# Mutating a nanobody against an archaeal PRC-barrel domain-containing protein

Target, the PRC-barrel protein: MVLLSDMYGKQIISNEGKRIGTVEDLIIDFEEGKIASMLTVKIDSLIRSDHTAQLLKKNSVSYDRVKNVSETVIVGASEAKR

Starting nanobody (VHH): QVQLQESGGGLVQAGGSLRLSCTTSGFTYGPIVESWFRQAPGEEREFVGAIFFSGRLGDYADSVKGRFTISRDNAKNTFYLQMNSLKTEDTAVYYCAAINLKHLVLLRFEQYWGQGTQVTVSS

Here is the predicted structure of the unmutated complex.
Amino acid sequence: MVLLSDMYGKQIISNEGKRIGTVEDLIIDFEEGKIASMLTVKIDSLIRSDHTAQLLKKNSVSYDRVKNVSETVIVGASEAKR
Amino acid sequence: QVQLQESGGGLVQAGGSLRLSCTTSGFTYGPIVESWFRQAPGEEREFVGAIFFSGRLGDYADSVKGRFTISRDNAKNTFYLQMNSLKTEDTAVYYCAAINLKHLVLLRFEQYWGQGTQVTVSS
């Protein structure tokens, strides 16, 4: 079991080795009790805008993409729908 | 079908207090951020404060810090803006807003707004 506190500060790296960002914050799905997404900036810096939803989308990585969590977070491709 | 409705605005004397309410409905997963903004005539809408559904500490604009507090009543699906020590500079239309994460995989964040409630602070 990965503690939420253990996620903060980890680098997010793609399968191809590209650095995406650092885990700065988390969005939690309280209905299912799991991490919904990782933020590459602190959410506090985004909530002051009246277009926060757009900023959240730009700075989020869906947890569904996570392949492995160790010292780094390895992520796969986005599962976008048309 | 997501709806936000403000109430509690009105006229108040400087130094007084007022509590605004925002009733929320129609969220599938519930909001992740609940916030208040305000707009005075001829000015851009400005951030007042926000709280997180997770219960972590919120954030407030410097101009209202120590005077305004946001709270939530989960049983009523309502969050509040308690405004104390009101100043004439606080006169504005106040808007509540909420952020929803509508689709977990696609990270579909949506921001919803109320229609606004007028707060007028007289000297």

The site had a largely helical stretch, where the target's hydrophobic I43, I47, A53 and L56 lay among polar residues such as D44, R48 and T52. It extended onto strands carrying target D25, I27, D29, A36, S60 and S62, and onto neighboring loops. The nanobody reached it with all three CDRs and part of its framework.

All structures and binding effects here were computed, not measured. Numbering is sequential along each chain rather than by an antibody scheme. Mutations always refer to the binder, and each variant was built on and compared with the incumbent, the best design up to that point.

## Q111L

Binder Q111, in CDR3, hydrogen-bonded to the backbone of target T52 and A53. When Q111L was modeled, the complex was destabilized. The variant could not be placed reliably, so its contacts were unknown. A leucine side chain cannot form hydrogen bonds, which probably left those backbone groups without a partner.

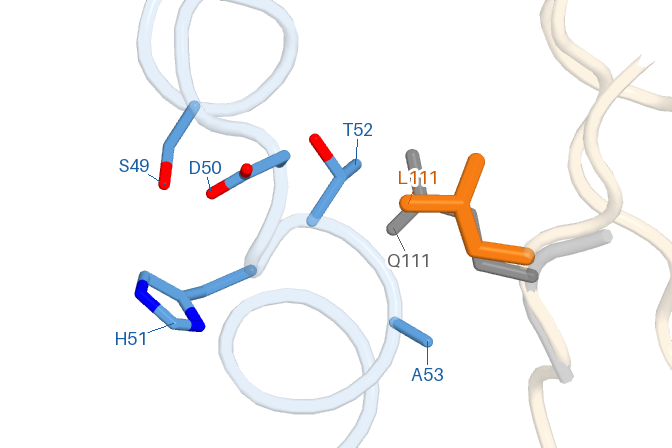
Q111L near target D50, H51, T52 and A53, with the old side chain in gray, the new one in orange and target residues in blue. Each close-up shows one of several predicted models, with close polar atoms joined by dashes; a bond that most other predictions lack is treated as absent in the text.

## F52N/R56G

In CDR2, F52 rested against target I43 and I47, while R56 formed salt bridges with target D25 and D44. The F52N/R56G binder was predicted to underperform the incumbent. N52 only grazed target I43 and D44, and G56 made no lasting contact. Hydrophobic packing and charge pairing disappeared together, so this variant could not separate their effects.

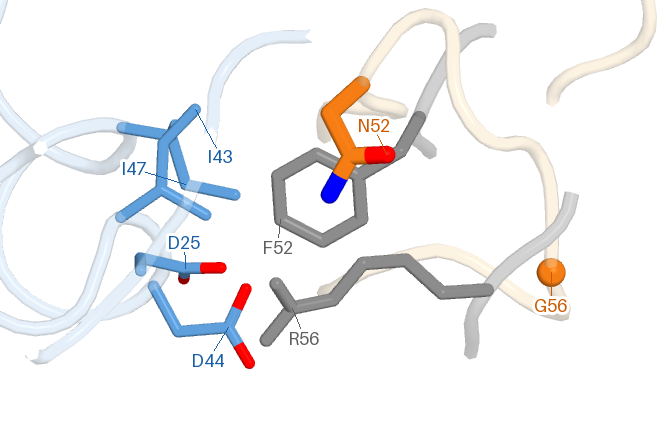
F52N/R56G with target D25, I43, D44 and I47.

## Y29R/D59I

Y29 in CDR1 lay against target E31, and D59 in CDR2 formed a salt bridge with target R48. The Y29R/D59I change hurt predicted binding. No dependable pose emerged. Isoleucine cannot balance an arginine's charge, which offered a plausible explanation, although Y29R could also have contributed.

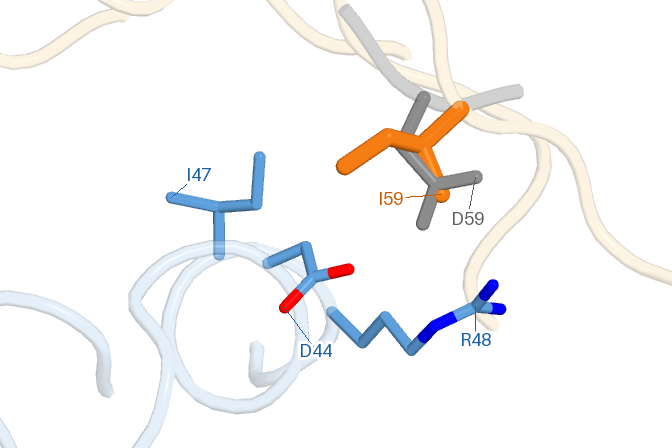
D59I with target D44, I47 and R48.

## E110R/Q111L

In CDR3, E110 only brushed target A53, while Q111 hydrogen-bonded to the backbone of target T52 and A53. Modeling E110R/Q111L strongly destabilized the complex and left the binder's placement uncertain. The drop exceeded that for Q111L alone, suggesting that the charge reversal added a penalty, though the glutamate's faint contact did not explain why.

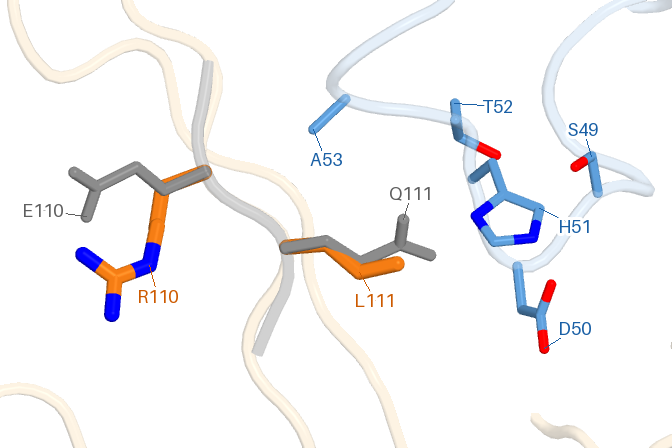
E110R/Q111L with target S49, D50, H51, T52 and A53.

## I99G/L106V

CDR3 residues I99 and L106 leaned on target T52 and A80, respectively. With I99G/L106V, the binder was predicted to fall far below the incumbent. There was no trustworthy pose to inspect. Both mutations removed hydrophobic bulk, and glycine may also have loosened the loop, but neither could be singled out here.

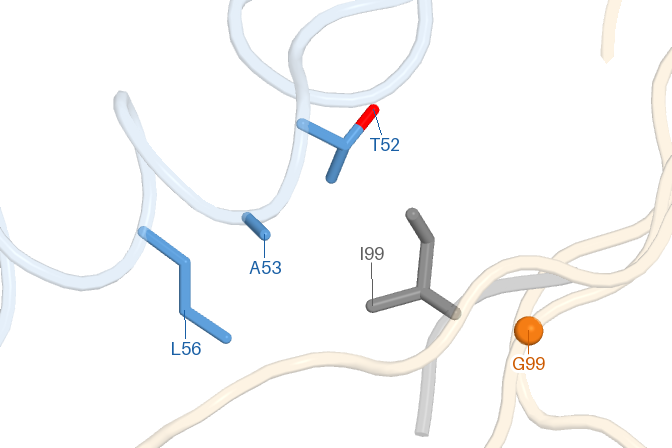
I99G with target T52, A53 and L56.

## G30N/I32L

In CDR1, G30 had no persistent target contact, and I32 just reached target I27. The G30N/I32L change helped predicted binding, and this variant became the incumbent. L32 now packed against target I27, while N30 remained unengaged. Leucine branches farther from the backbone than isoleucine and may have fitted this hydrophobic spot better, though the mutations were assessed together.

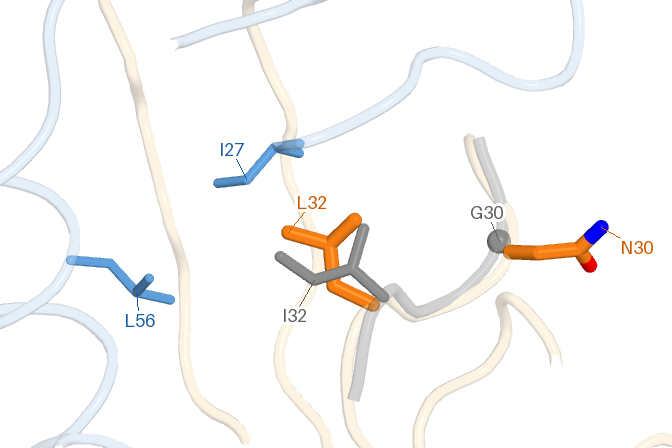
G30N/I32L with target I27 and L56.

## I99S

In the new incumbent, I99 of CDR3 sat against target T52 and L56. When I99S was modeled, the complex was greatly destabilized. The pose was too uncertain to give contacts, but this single mutation showed that the position mattered. A small, polar serine presumably could not cover the nonpolar surface that isoleucine had buried.

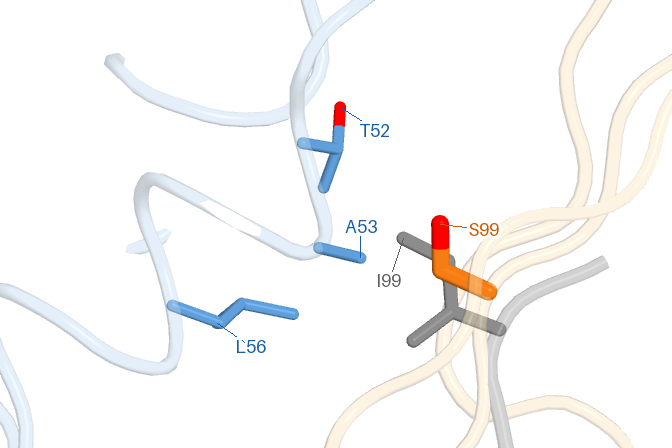
I99S with target T52, A53 and L56.

## L104S

L104 in CDR3 contacted target D29 and A36 and made a backbone hydrogen bond to target S62. The L104S binder was predicted to outperform the incumbent and replaced it.

S104 only skimmed target D29, K34 and A36, and binder V105 lost target E79. However, binder N30 gained a hydrogen bond to target D29 and packing against target E31, and binder L101 also settled against D29. A smaller, polar residue probably suited this acidic edge and let the neighboring residues approach.

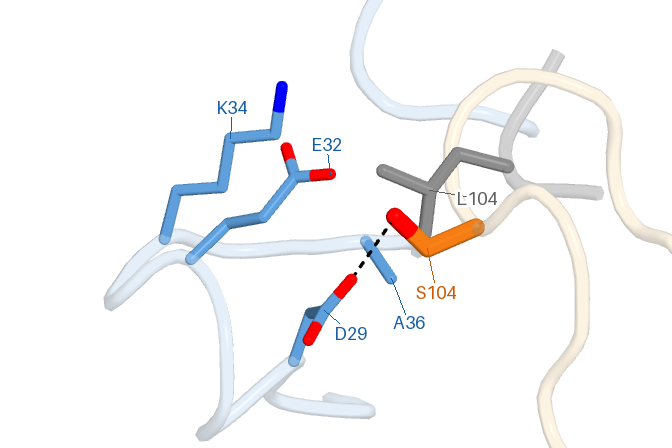
L104S with target D29, E32, K34 and A36.

## F109Q

The ring of CDR3 residue F109 nestled among target I27, A53, L56, K57 and S60. The F109Q change severely hurt predicted binding. Glutamine made only glancing contact with target I27, A53 and L56, and new packing of binder I99 against L56 did not compensate. This mostly hydrophobic patch seemed to need a broad nonpolar side chain.

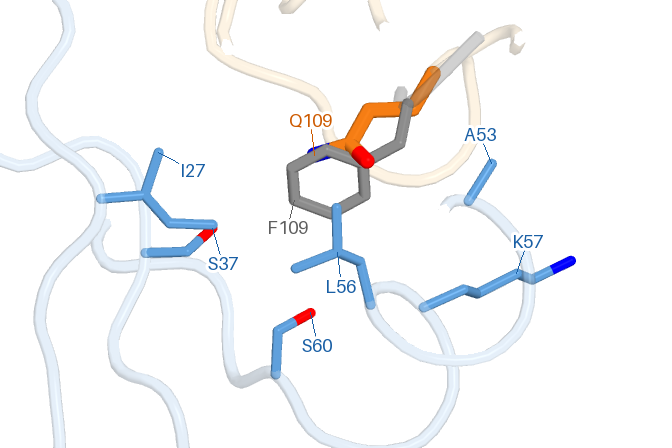
F109Q with target I27, A53, L56, K57 and S60.

## N30G

N30 in CDR1 hydrogen-bonded to target D29 and lay against target E31. When the reversion N30G was modeled, the complex was essentially unaffected, and the incumbent kept N30.

Glycine lost those contacts, and binder L101 left target D29. In exchange, binder Y29 regained target E31, and binder S104 made a backbone hydrogen bond to target S62. The asparagine thus looked replaceable, pointing to I32L as the likelier source of the earlier CDR1 gain.

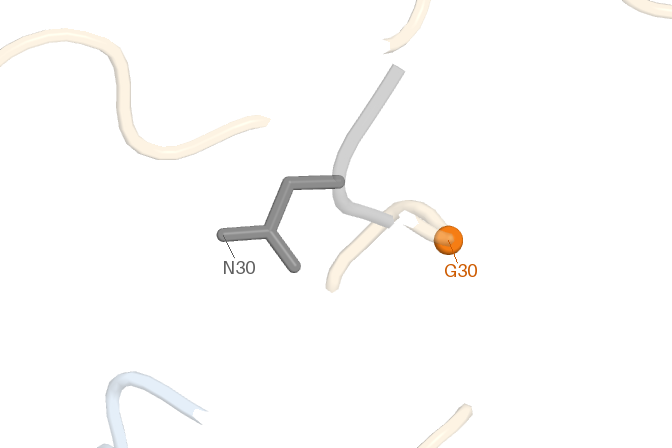
N30G, with the old binder laid onto the new pose.

## S54G/I99V

S54 in CDR2 touched target F30, and I99 in CDR3 packed against target T52 and A53. The S54G/I99V binder was predicted to perform like the incumbent and was not carried forward.

G54 lost its contact, but V99 kept both partners. Among other shifts, binder N30 disengaged and binder K102 formed a salt bridge with target D29. Unlike glycine or serine, valine apparently preserved enough branched hydrophobic bulk at position 99.

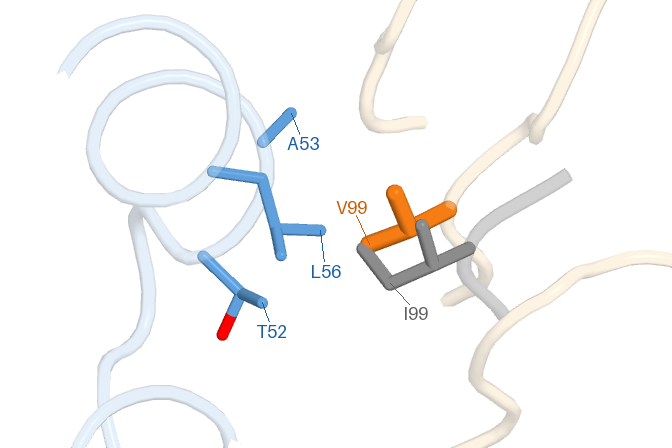
I99V with target T52, A53 and L56.

## L107T/F109R

In CDR3, L107 lay over target S60 and S62, while F109 occupied the patch around target I27, L56 and K57. The L107T/F109R change hurt predicted binding badly. T107 had no stable contact, R109 sat against the likewise positive target K57, and binder F52 lost target I47. Lost aromatic packing and charge repulsion were likely causes, consistent with F109Q, although L107T was not assessed alone.

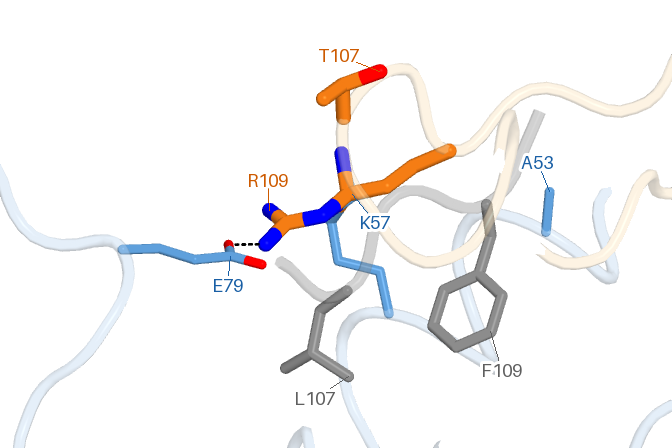
L107T/F109R with target A53, K57 and E79, the old binder superimposed on the new pose.

## L57N/L107Q

L57 in CDR2 made no sustained target contact, whereas L107 in CDR3 covered target S60 and S62. When L57N/L107Q was modeled, the complex was stabilized, and this variant became the incumbent.

Neither new side chain held on to the target. Instead, binder L101 gained packing against target A36, and binder H103 hydrogen-bonded to target D29 and E32. The benefit therefore seemed indirect, perhaps arising from a CDR3 shape that better matched the acidic edge.

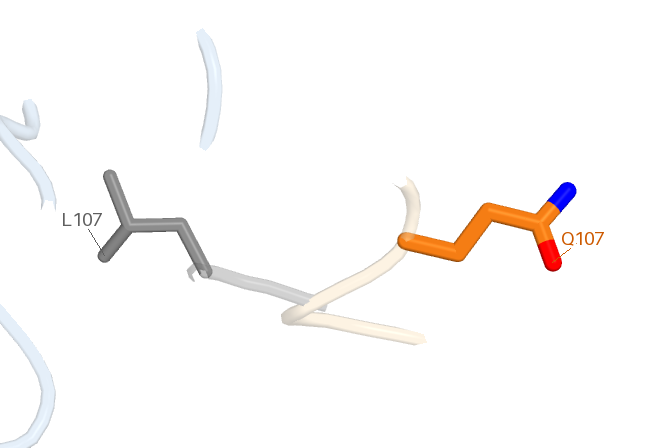
L107Q, with the old binder overlaid on the new pose.

## Q107L

Q107 in CDR3 had no regular partner on the target, and Q107L restored the original leucine while keeping binder N57. This variant was predicted to underperform the incumbent.

L107 packed against target A36, but binder R108 lost its contact there, and binder H103 lost its hydrogen bond and packing with target E32. The reversion isolated a preference for glutamine, possibly because leucine competed for A36 and disturbed its neighbors.

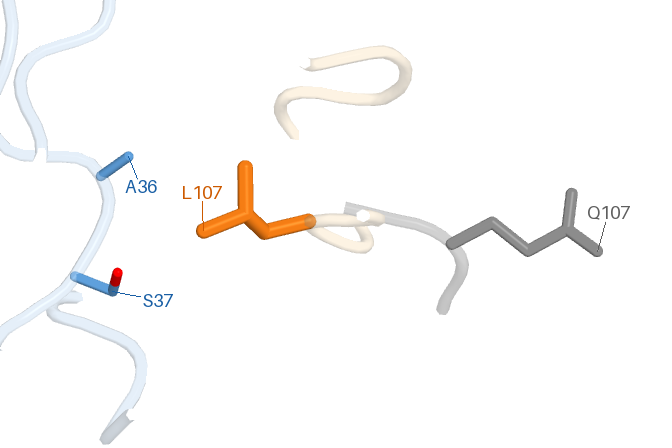
Q107L with target A36 and S37, the old binder laid onto the new pose.

## V33Y/L106Q

V33 in CDR1 rested on target I47, and L106 in CDR3 lightly touched target A80 and K81. The V33Y/L106Q change hurt predicted binding.

Y33 spread across target I43, I47 and T52, hydrogen-bonding to the last, while Q106 grazed target R82. Despite further new hydrogen bonds elsewhere, binder L32 lost target I43, and binder I99 lost target T52 and A53. The bulky tyrosine may have displaced more useful packing, though L106Q could have shared the blame.

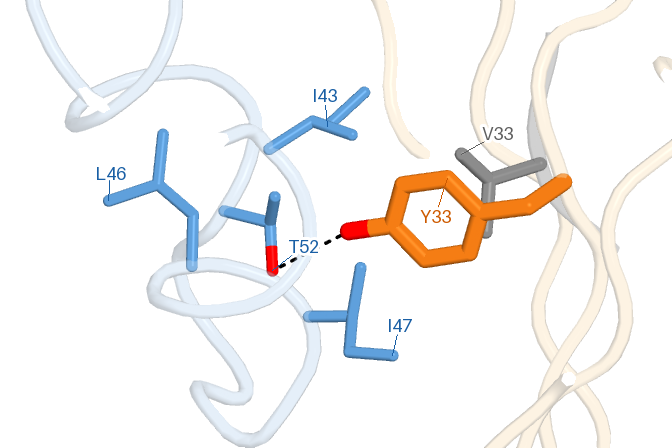
V33Y with target I43, L46, I47 and T52.

## L32W/F52V

L32 in CDR1 contacted target I27 and I43, and F52 in CDR2 covered target I43 and I47. Modeling L32W/F52V destabilized the complex sharply.

W32 kept the leucine's partners and added target L56, while V52 retained only I47. Binder S54, I99 and L101 lost target F30, A53 and D29, respectively. Enlarging one side chain while shrinking another probably upset the fit, even though both stayed hydrophobic.

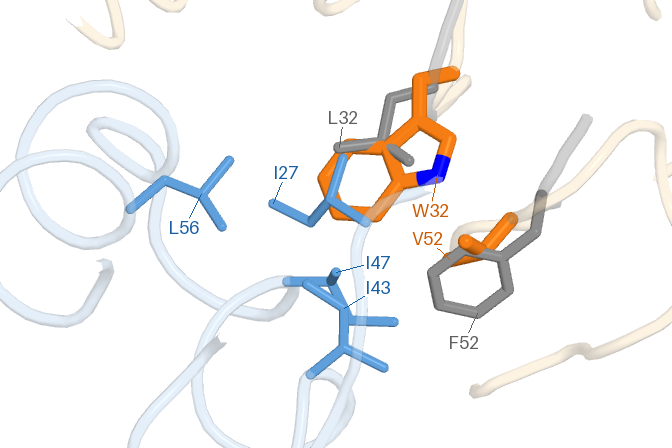
L32W/F52V with target I27, I43, I47 and L56.

## R56M/V105D

R56 in CDR2 formed salt bridges with target D25 and D44, and V105 in CDR3 lay against target S62 and D64. The R56M/V105D binder was predicted to roughly match the incumbent, which stayed in place.

M56 did not engage the target, but D105 hydrogen-bonded to target S62. Binder F52 gained packing on target D44, as did binder F53 on target D25 and I43. Either these gains offset the lost salt bridges, or the bridges had contributed little.

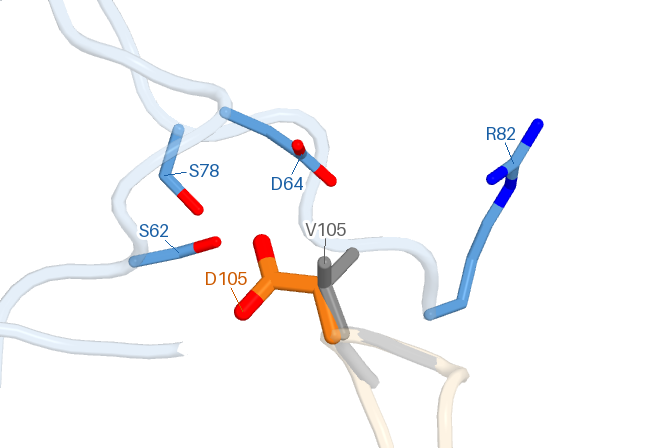
V105D with target S62, D64, S78 and R82.

## F52N

F52 in CDR2, still lying on target I43 and I47, was now mutated alone. The F52N change hurt predicted binding. N52 kept target I43 and hydrogen-bonded to target D44, but lost I47. Binder S54 left target F30, and binder R56 lost its salt bridges. The ring probably both covered the isoleucines and positioned CDR2, which also fitted the earlier variants carrying N52 or V52.

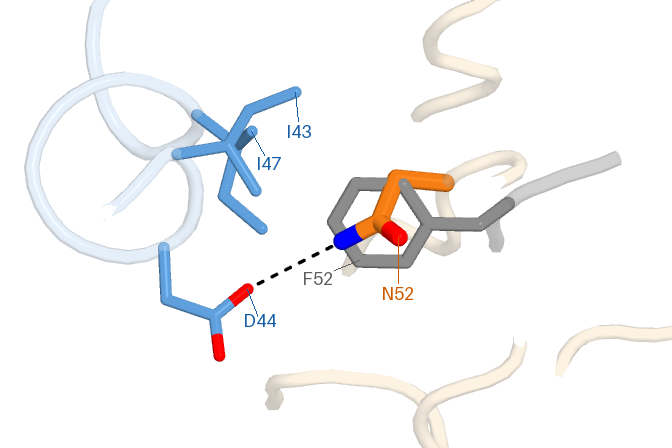
F52N with target I43, D44 and I47.

## The resulting design

The best design carried G30N/I32L/L57N/L104S/L107Q. It was predicted to bind far better than the starting nanobody, and its interface was modeled with confidence.

Final sequence: QVQLQESGGGLVQAGGSLRLSCTTSGFTYNPLVESWFRQAPGEEREFVGAIFFSGRNGDYADSVKGRFTISRDNAKNTFYLQMNSLKTEDTAVYYCAAINLKHSVLQRFEQYWGQGTQVTVSS

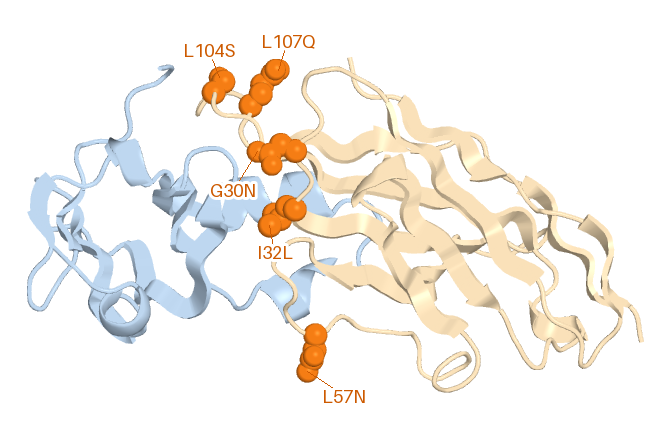
The whole final complex, with the target in pale blue, the binder in pale orange and side chains that differ from the start as orange spheres.

## What this target wants from a binder

The predictions favored closely fitted hydrophobic side chains over target I27, I43, I47, T52, A53 and L56. On the binder, that meant phenylalanine at 52 and 109, leucine at 32, and isoleucine or valine at 99. Polar replacements at 52, 99 and 109 were disfavored. So were variants with large aromatics at 32 or 33, although each carried a second mutation.

Around that core, the models favored binder Q111 for hydrogen bonding to the target backbone. Keeping binder D59 opposite target R48 looked prudent on weaker evidence, while binder N30, S54 and R56 were replaceable in the combinations tried. Framework residues F37, F47, Y60 and W113 contacted the target from I47 to D50 but were never varied.

At binder positions 104 and 107, the predictions preferred serine and glutamine to leucine, apparently because they let binder L101 and H103 engage the edge around target D29, E32 and A36. They argued against adding contacts at one position at the expense of its neighbors' fit.